The target was an M15 family metallopeptidase from Bacillota.

Target sequence: MDKGVSFNGSYYSVQGKSGDIVIANKHYPLAADYNPGEDPTAVAALHELIAAMQAEGYAISDQYSGFRSYETQVDLYQSYVNQDGAAAADRYSARPGYSEHQTGLAFDL

Starting binder sequence: DDFDFDFPSSGGKASVFSGFFRLFVARILSGDVEEFREFVAEFFEKLDEMDVEDSVKRVSKKFAELMLEALESGNENVSLFLLARFYRFLRNQ

In silico complex, binder last:
Amino acid sequence: MDKGVSFNGSYYSVQGKSGDIVIANKHYPLAADYNPGEDPTAVAALHELIAAMQAEGYAISDQYSGFRSYETQVDLYQSYVNQDGAAAADRYSARPGYSEHQTGLAFDL
Amino acid sequence: DDFDFDFPSSGGKASVFSGFFRLFVARILSGDVEEFREFVAEFFEKLDEMDVEDSVKRVSKKFAELMLEALESGNENVSLFLLARFYRFLRNQ
Repeated sequence: MDKGVSFNGSYYSVQGKSGDIVIANKHYPLAADYNPGEDPTAVAALHELIAAMQAEGYAISDQYSGFRSYETQVDLYQSYVNQDGAAAADRYSARPGYSEHQTGLAFDL
Repeated sequence: DDFDFDFPSSGGKASVFSGFFRLFVARILSGDVEEFREFVAEFFEKLDEMDVEDSVKRVSKKFAELMLEALESGNENVSLFLLARFYRFLRNQ
């Protein structure tokens, strides 16, 4: 039993000072219809970060992997399973509902 | 613990920063913006004394600045996700 965790029909969360703090991991799935899109504050921060890293000479692209809907993750996960089998796919890809990318807060650089 | 954000210190520069990650988590979850601002200033002071590349220092400062900006705007989620990105950055150094 996880203390302080609640579910609102879309995601599990803990209470923060300014609102819900979303939880997305193997224990706490996101609802299939949860579809927030990219978080605009997260995107703005990401762009500032990319610019700062490029200025330091890091080989980082401004092309990133960001928000993925549940449906997109279904297709992506299935393609990995078809290619490599479920055991291999689970090592590098989340199953639908378990991807932090569905929160709109996660970006792969 | 159920809400313990665990940042293993193996790999890259993450071990040099290991003590700070738990403090970052605790400060963000408290939601006390002024306390977090003070913590960031202390982090910058200690960071400047660390034996890591200057580029790593400057990028680390940018991560901390963005985490603070997110917290100031009431975006605890964004601040925590930036912390997770910072951890991954350091692991790759």

All structures and binding changes described here were predicted by computation, and none was observed experimentally.

## Candidate 1

D4I/E76Q was predicted to stabilize the complex relative to the starting design. Binder loop residue D4 had no steady partner, whereas isoleucine lay against target I23, a natural hydrophobic match. In binder helix 4, Q76 kept glutamate's contacts with target G16 and I21 and its hydrogen bond to the K17 backbone, but let go of S18. Either edit could have supplied the gain. This became the parent sequence, the basis for further edits until something improved on it.

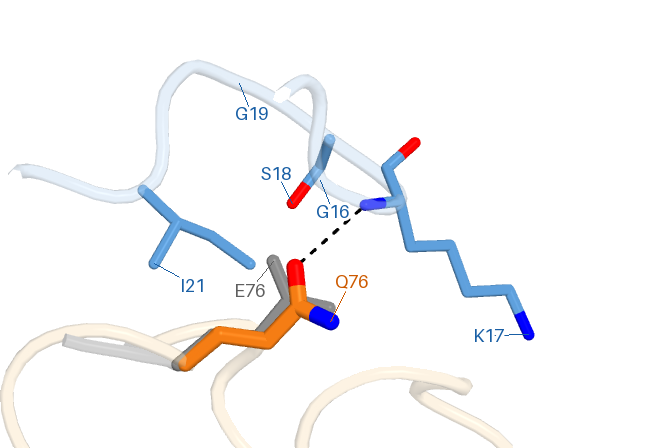
E76Q beside target G16, K17, S18 and I21, with the old side chain gray, the new one orange and target residues blue. Dashes in these pictures mark polar contacts in a single prediction; a bond that most other predictions lack is treated as absent in the text.

## Candidate 2

I4N/F81M left predicted stability about the same, and neither edit was kept. Polar N4 gave up the contact with target I23. In helix 4, methionine exchanged phenylalanine's contacts with target L105 and A106 for A42 and F107, while binder R88 lost its salt bridge to target E100. A loss at one site may have offset a gain at the other.

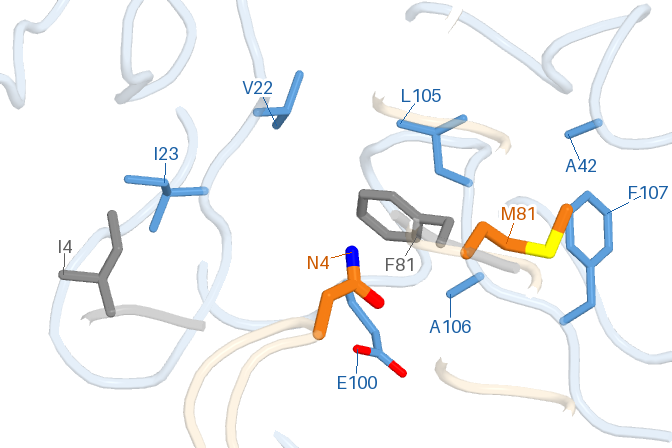
F81M and I4N, with target I23, A42, L105, A106 and F107.

## Candidate 3

D32W/V59R/Q76N was predicted to destabilize the complex severely. No reliable binding arrangement emerged, so the new contacts were unknown. In the parent sequence, loop residue D32 had no steady partner, V59 in helix 3 nestled against target M53, E56 and Y58, and Q76 bonded to the target K17 backbone. A long, charged arginine might have fitted poorly in valine's largely hydrophobic site, but the other edits could also have contributed.

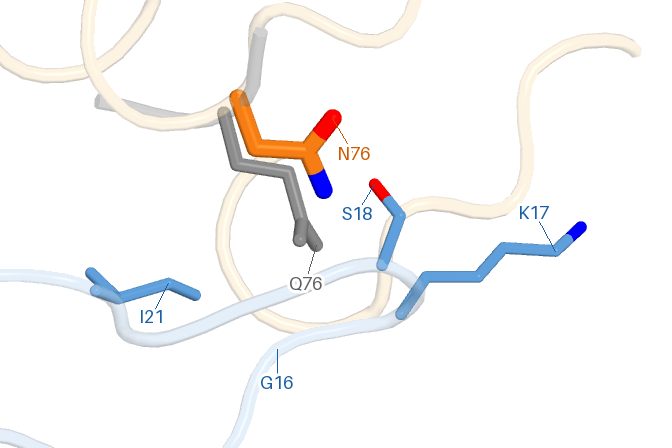
Q76N laid onto the earlier design's pose, near target G16, K17, S18 and I21.

## Candidate 4

With F81M/A84R/R88K, the model predicted a more stable complex. These edits all lay in helix 4. Flexible M81 reached target A42, L105 and F107, where phenylalanine had met L105 and A106. A84 had lacked a steady partner, but arginine formed a salt bridge with target E100 and a hydrogen bond to the L105 backbone. K88 surrendered its predecessor's bridge to E100 and only grazed D108.

The charge pairing had thus moved one helical turn, to a residue that also held the target's backbone. That plausibly helped, although no edit was tested alone. This became the new parent sequence.

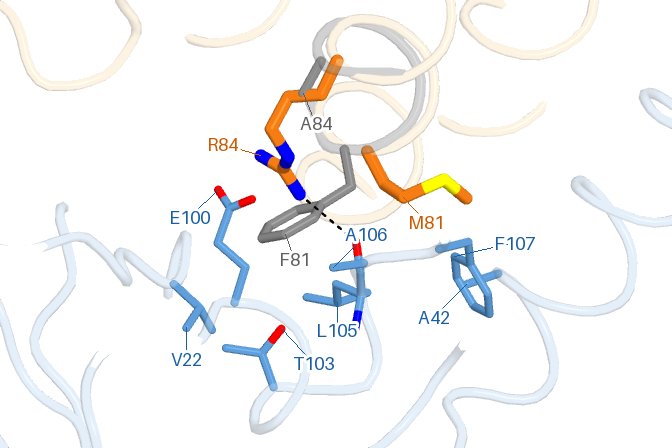
F81M and A84R, with target A42, E100, L105 and F107.

## Candidate 5

A large predicted destabilization followed N77G/V78T/M81F, all in helix 4. N77 had hydrogen-bonded to the backbone of target D20 and V22 and rested against I21 and L105. Glycine lost those bonds, scarcely reached either neighbor, and also tends to weaken helices. T78 retained valine's contacts with target T41 and A42, while F81 traded A42 for A106. Removing asparagine's bonds seemed the likeliest cause.

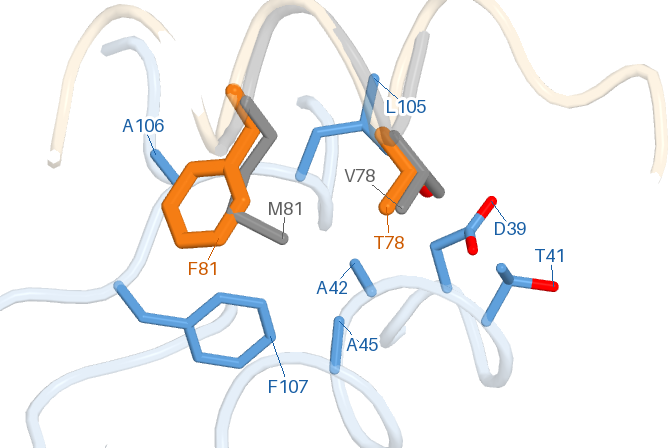
V78T and M81F, with target T41, A42, L105, A106 and F107.

## Candidate 6

D2E/I4M/Q76F was predicted to weaken the complex greatly. In the binder's loop, E2 lost aspartate's hydrogen bond to target H27, and M4 kept target I23 but exchanged target D2 and Y28 for V14. F76 covered the target's G16–S18 loop and I21, yet its ring could not replace glutamine's bond to the K17 backbone. The bridge from binder R84 to target E100 also disappeared. Added hydrophobic surface apparently did not compensate for these polar losses.

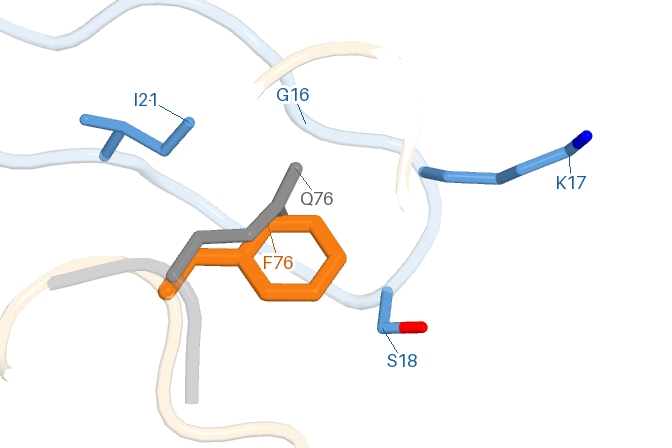
Q76F beside target G16, K17, S18 and I21.

## Candidate 7

For N75M/L80M/M81E, the prediction was a much less stable complex. M75, just before helix 4, made fuller contact with target T41 than asparagine had, while M80 lost leucine's faint contact with I21. E81 abandoned target A42 and F107 and brought a negative charge close to E100, whose salt bridge passed from binder R84 to R85. Placing a carboxylate in a hydrophobic patch beside another acid probably accounted for much of the damage.

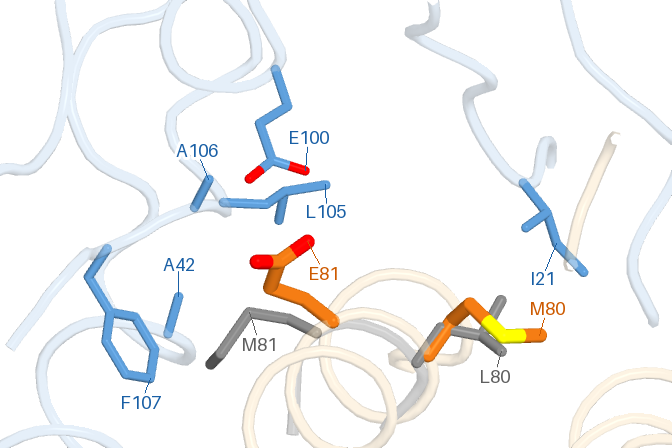
M81E and L80M, with target I21, A42, E100, L105 and F107.

## Candidate 8

R58E/F63K, both in helix 3, was predicted to destabilize the complex sharply. Binder R58 had formed a salt bridge with target E56, and glutamate turned that attraction into a meeting of like charges. K63 still touched target L49, but offered a charged chain where an aromatic ring had been. Both changes looked unfavorable, and a new bridge from binder K88 to target D108 did not rescue them.

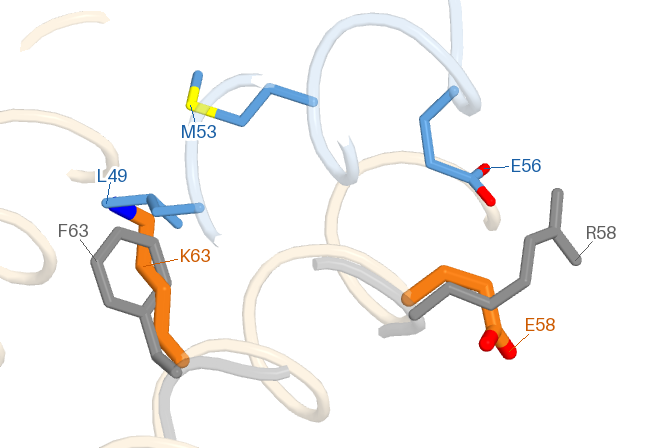
R58E and F63K, with target L49, M53 and E56.

## Candidate 9

F5Y/R84I plainly reduced predicted stability. In the binder's loop, tyrosine replaced phenylalanine's contact with target I21 with a hydrogen bond to the V22 backbone. I84 merely brushed target E100 and could provide neither arginine's salt bridge nor its bond to the L105 backbone. Neighboring binder M81 also lost target F107. The result was consistent with a useful role for R84, though F5Y may have contributed.

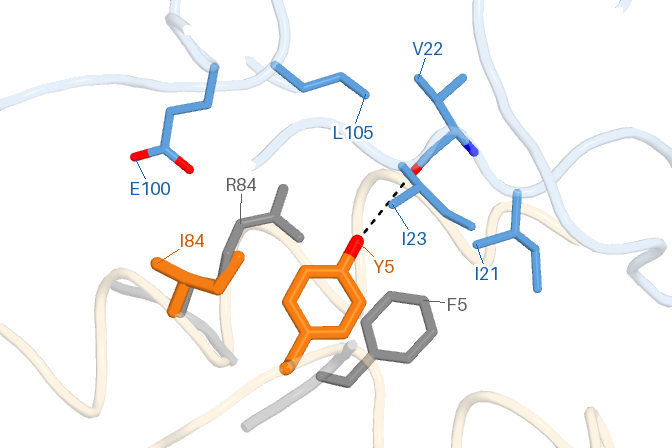
F5Y and R84I, with target I21, V22, E100 and L105.

## Candidate 10

Restoring two starting residues with I4D/M81F was predicted to destabilize the complex. I4 had lain against target D2, I23 and Y28, whereas aspartate only skimmed N25, and binder F3 picked up target V14 and I23. F81 met the same target residues as methionine: A42, L105 and F107. The contacts therefore pointed more toward position 4, without excluding a poorer fit for the rigid ring.

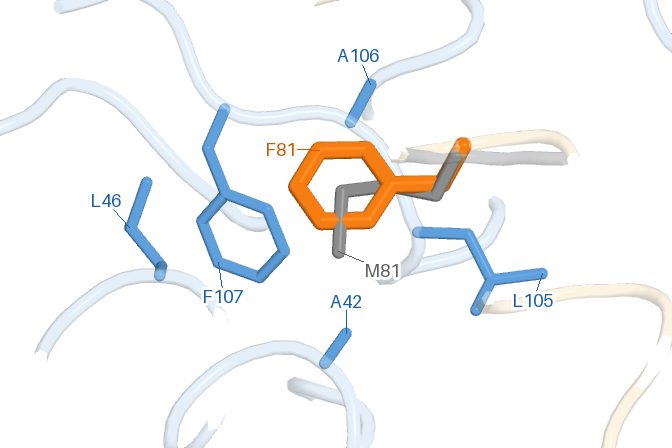
M81F among target A42, L105, A106 and F107.

## Candidate 11

The complex was predicted to be far less stable with S30Q/Q76M/F89V. Position 30 in helix 1 remained only marginally in touch with target K17. M76 spread over the nearby target loop but, like phenylalanine before it, lost the K17 backbone bond. At the far end of helix 4, the smaller V89 kept target M53 but no longer reached Y58, and binder S55 lost its hold on that tyrosine too. Weakening both ends of the helix could explain the large effect.

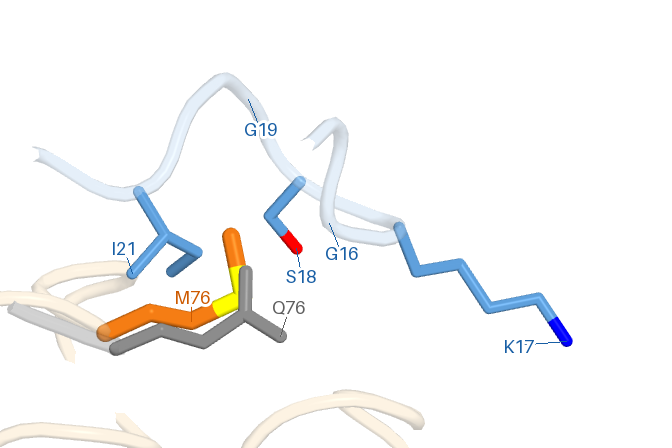
Q76M beside target G16, K17, S18, G19 and I21.

## Candidate 12

V56I/L80M made little difference to predicted stability and was not adopted. In helix 3, isoleucine grazed target Y58 just as valine had, while M80 lost leucine's slight contact with target I21. Both positions seemed peripheral enough to tolerate conservative changes, which also made L80M an unlikely culprit in candidate 7.

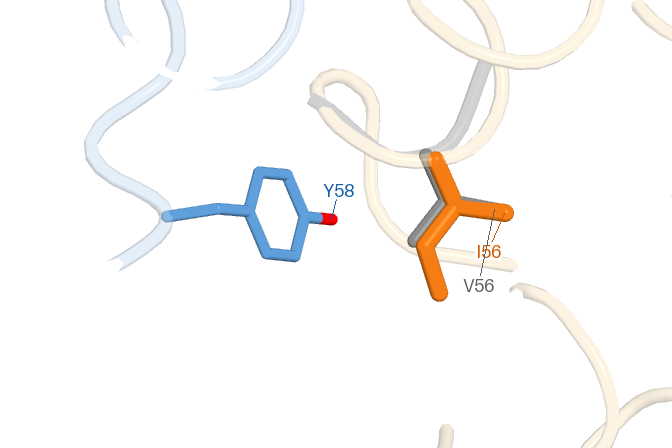
V56I near target Y58.

## Candidate 13

G31A/Q93L was predicted neither to stabilize nor to destabilize the complex appreciably, so the parent sequence stayed. Binder loop residue A31 settled against target K17 and terminal L93 against target Y58, where the original residues had made only glancing contact. Binder L82 also gained target L49. These extra contacts brought no evident benefit, perhaps because loop and terminal residues are often mobile.

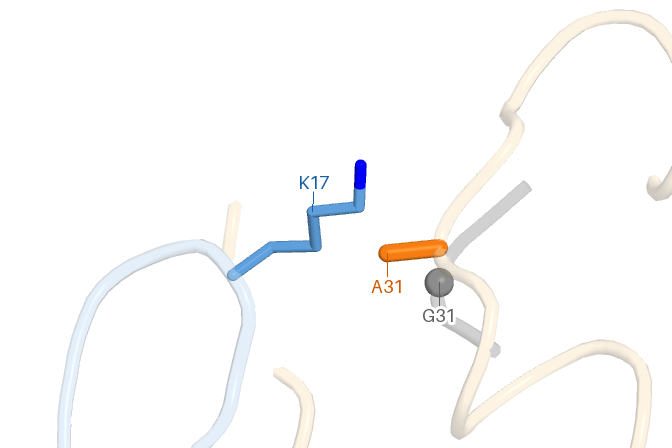
G31A next to target K17.

## Candidate 14

A clear predicted destabilization accompanied I4S/G31K/R58H. Small, polar S4 lost all of isoleucine's contacts with target D2, I23 and Y28. K31 leaned against target K17 and hydrogen-bonded to S18, going beyond glycine's faint contact. H58 replaced the salt bridge to target E56 with a hydrogen bond, and binder R84 lost its bridge to E100. The losses apparently outweighed what lysine added.

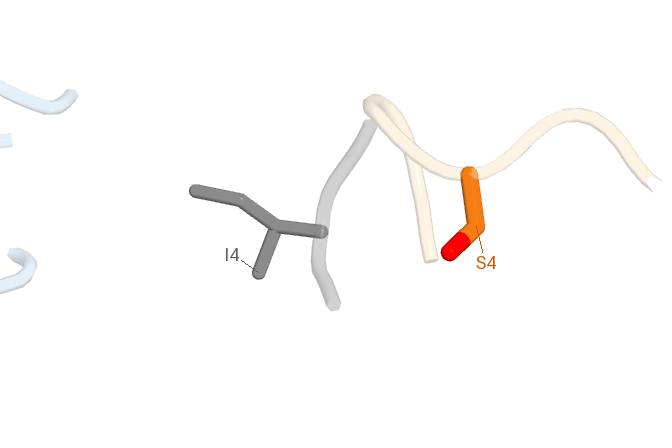
I4S with the old binder laid onto the new pose, and no target residue close enough to be drawn.

## Candidate 15

Predicted stability was essentially unchanged by D2N/F5T/R85Y, and the edits were not carried forward. Binder N2 lost the hydrogen bond to target H27, and T5 lost phenylalanine's contact with I21. In helix 4, Y85 reproduced arginine's bond to the target F107 backbone and its contact with L109. This suggested that position 85 did not need a positive charge and that the two loop contacts were dispensable, unless tyrosine masked their loss.

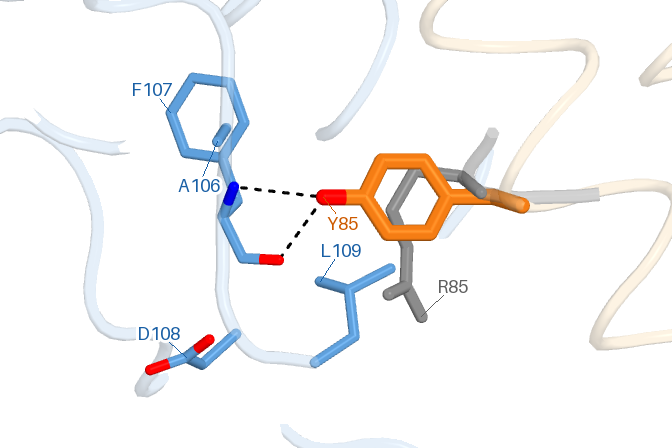
R85Y beside target A106, F107, D108 and L109.

## Candidate 16

R58E/N77Y was predicted to destabilize the complex heavily. Binder E58 again faced the like charge of target E56 in place of a salt bridge. Y77 lay against target I21, V22 and L105 but lacked asparagine's bonds to the D20 and V22 backbone. Each edit echoed a loss seen in an earlier, strongly destabilized candidate, though their shares could not be separated.

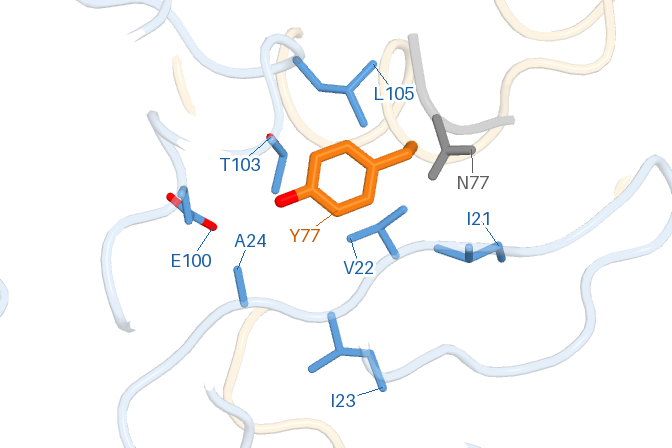
N77Y among target I21, V22, I23 and L105.

## Candidate 17

With S30A/M81I, predicted stability fell. Like serine, A30 hardly reached target K17. I81 retained target L105 but lost methionine's contacts with A42 and F107, while binder R85 left target L109 and paired with E100. Isoleucine is hydrophobic too, but its shorter, branched side chain probably could not span this patch.

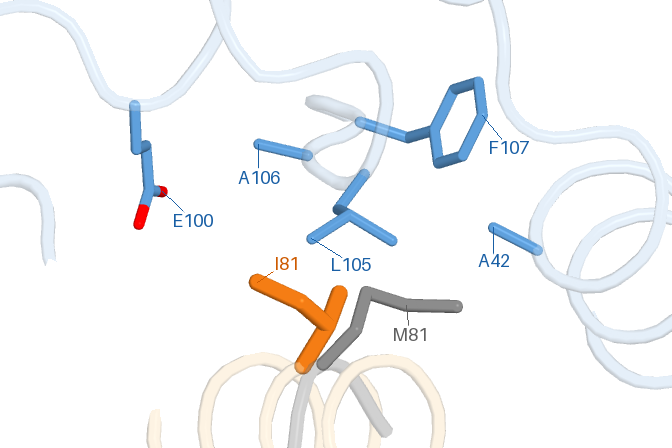
M81I, with target A42, E100, L105 and F107.

## Candidate 18

R58N/K62Y/F63W, all in helix 3, led to a large predicted destabilization. N58 and Y62 made hydrogen bonds to target E56 and E48, respectively, where arginine and lysine had made salt bridges. W63 kept phenylalanine's contact with target L49 and extended to M53. Neutral partners seemed to serve this acidic target helix poorly, although tryptophan's bulk may also have mattered.

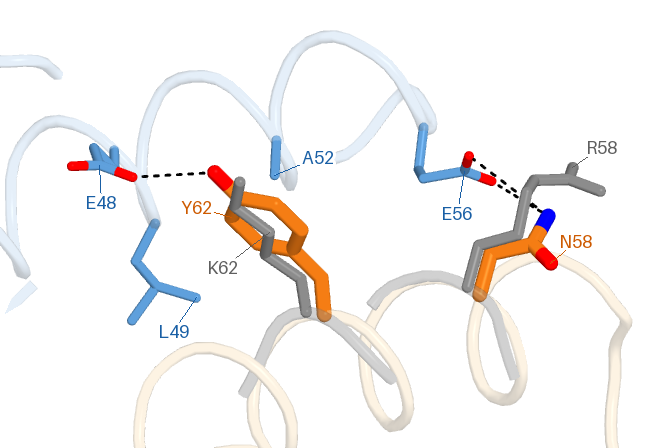
K62Y and R58N, with target E48, L49, A52 and E56.

## Candidate 19

I4V/M81I was predicted to make the complex less stable. The shorter V4 kept target D2 and I23 but no longer reached Y28. I81 again held only target L105, losing A42 and F107. Its recurrence in two destabilized candidates strengthened the case for methionine, although valine's cost remained uncertain.

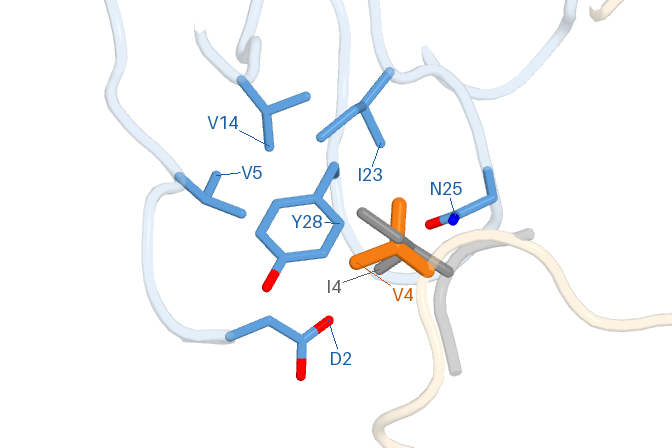
I4V, with target D2, I23, N25 and Y28.

## The final design

Candidate 4 remained the best overall, carrying D4I/E76Q/F81M/A84R/R88K. Its complex was predicted to be far more stable than the starting one, with a confidently modelled interface.

Final binder sequence: DDFIFDFPSSGGKASVFSGFFRLFVARILSGDVEEFREFVAEFFEKLDEMDVEDSVKRVSKKFAELMLEALESGNQNVSLMLLRRFYKFLRNQ

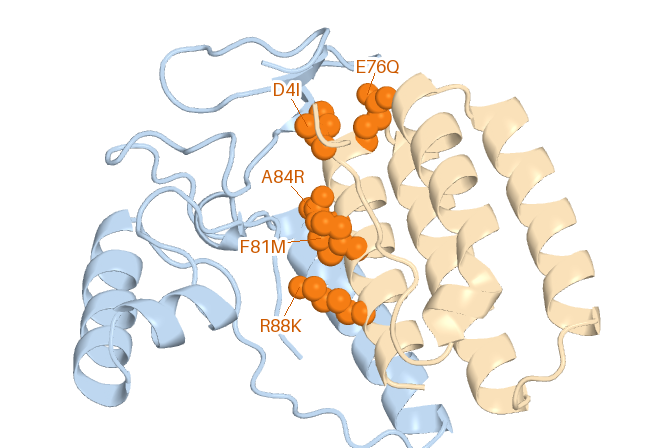
The final complex, with the target pale blue, the binder pale orange and side chains that differ from the start as orange spheres.

## What the predictions favor

Binder helices 3 and 4 carried most of the interface. The predictions favored positive charges facing the target's acids: binder R58 with E56, K62 with E48, and R84 with E100. They also favored amides able to bond to the target's backbone, with binder Q76 at K17 and N77 at D20 and V22.

Hydrophobic sites appeared to depend on shape and reach. The favored residues were methionine at binder position 81 for target A42, L105 and F107, and isoleucine at position 4 for target I23 and Y28. Binder V59, F63 and F89 covered the target's L49, M53 and Y58 patch.

Because edits always came in groups, these preferences remained inferences. The predictions argued against acids at binder positions 58 and 81, charges at 59 and 63, shorter side chains at 81 and 89, and giving up the backbone bonds at 76 and 77 for extra hydrophobic contact.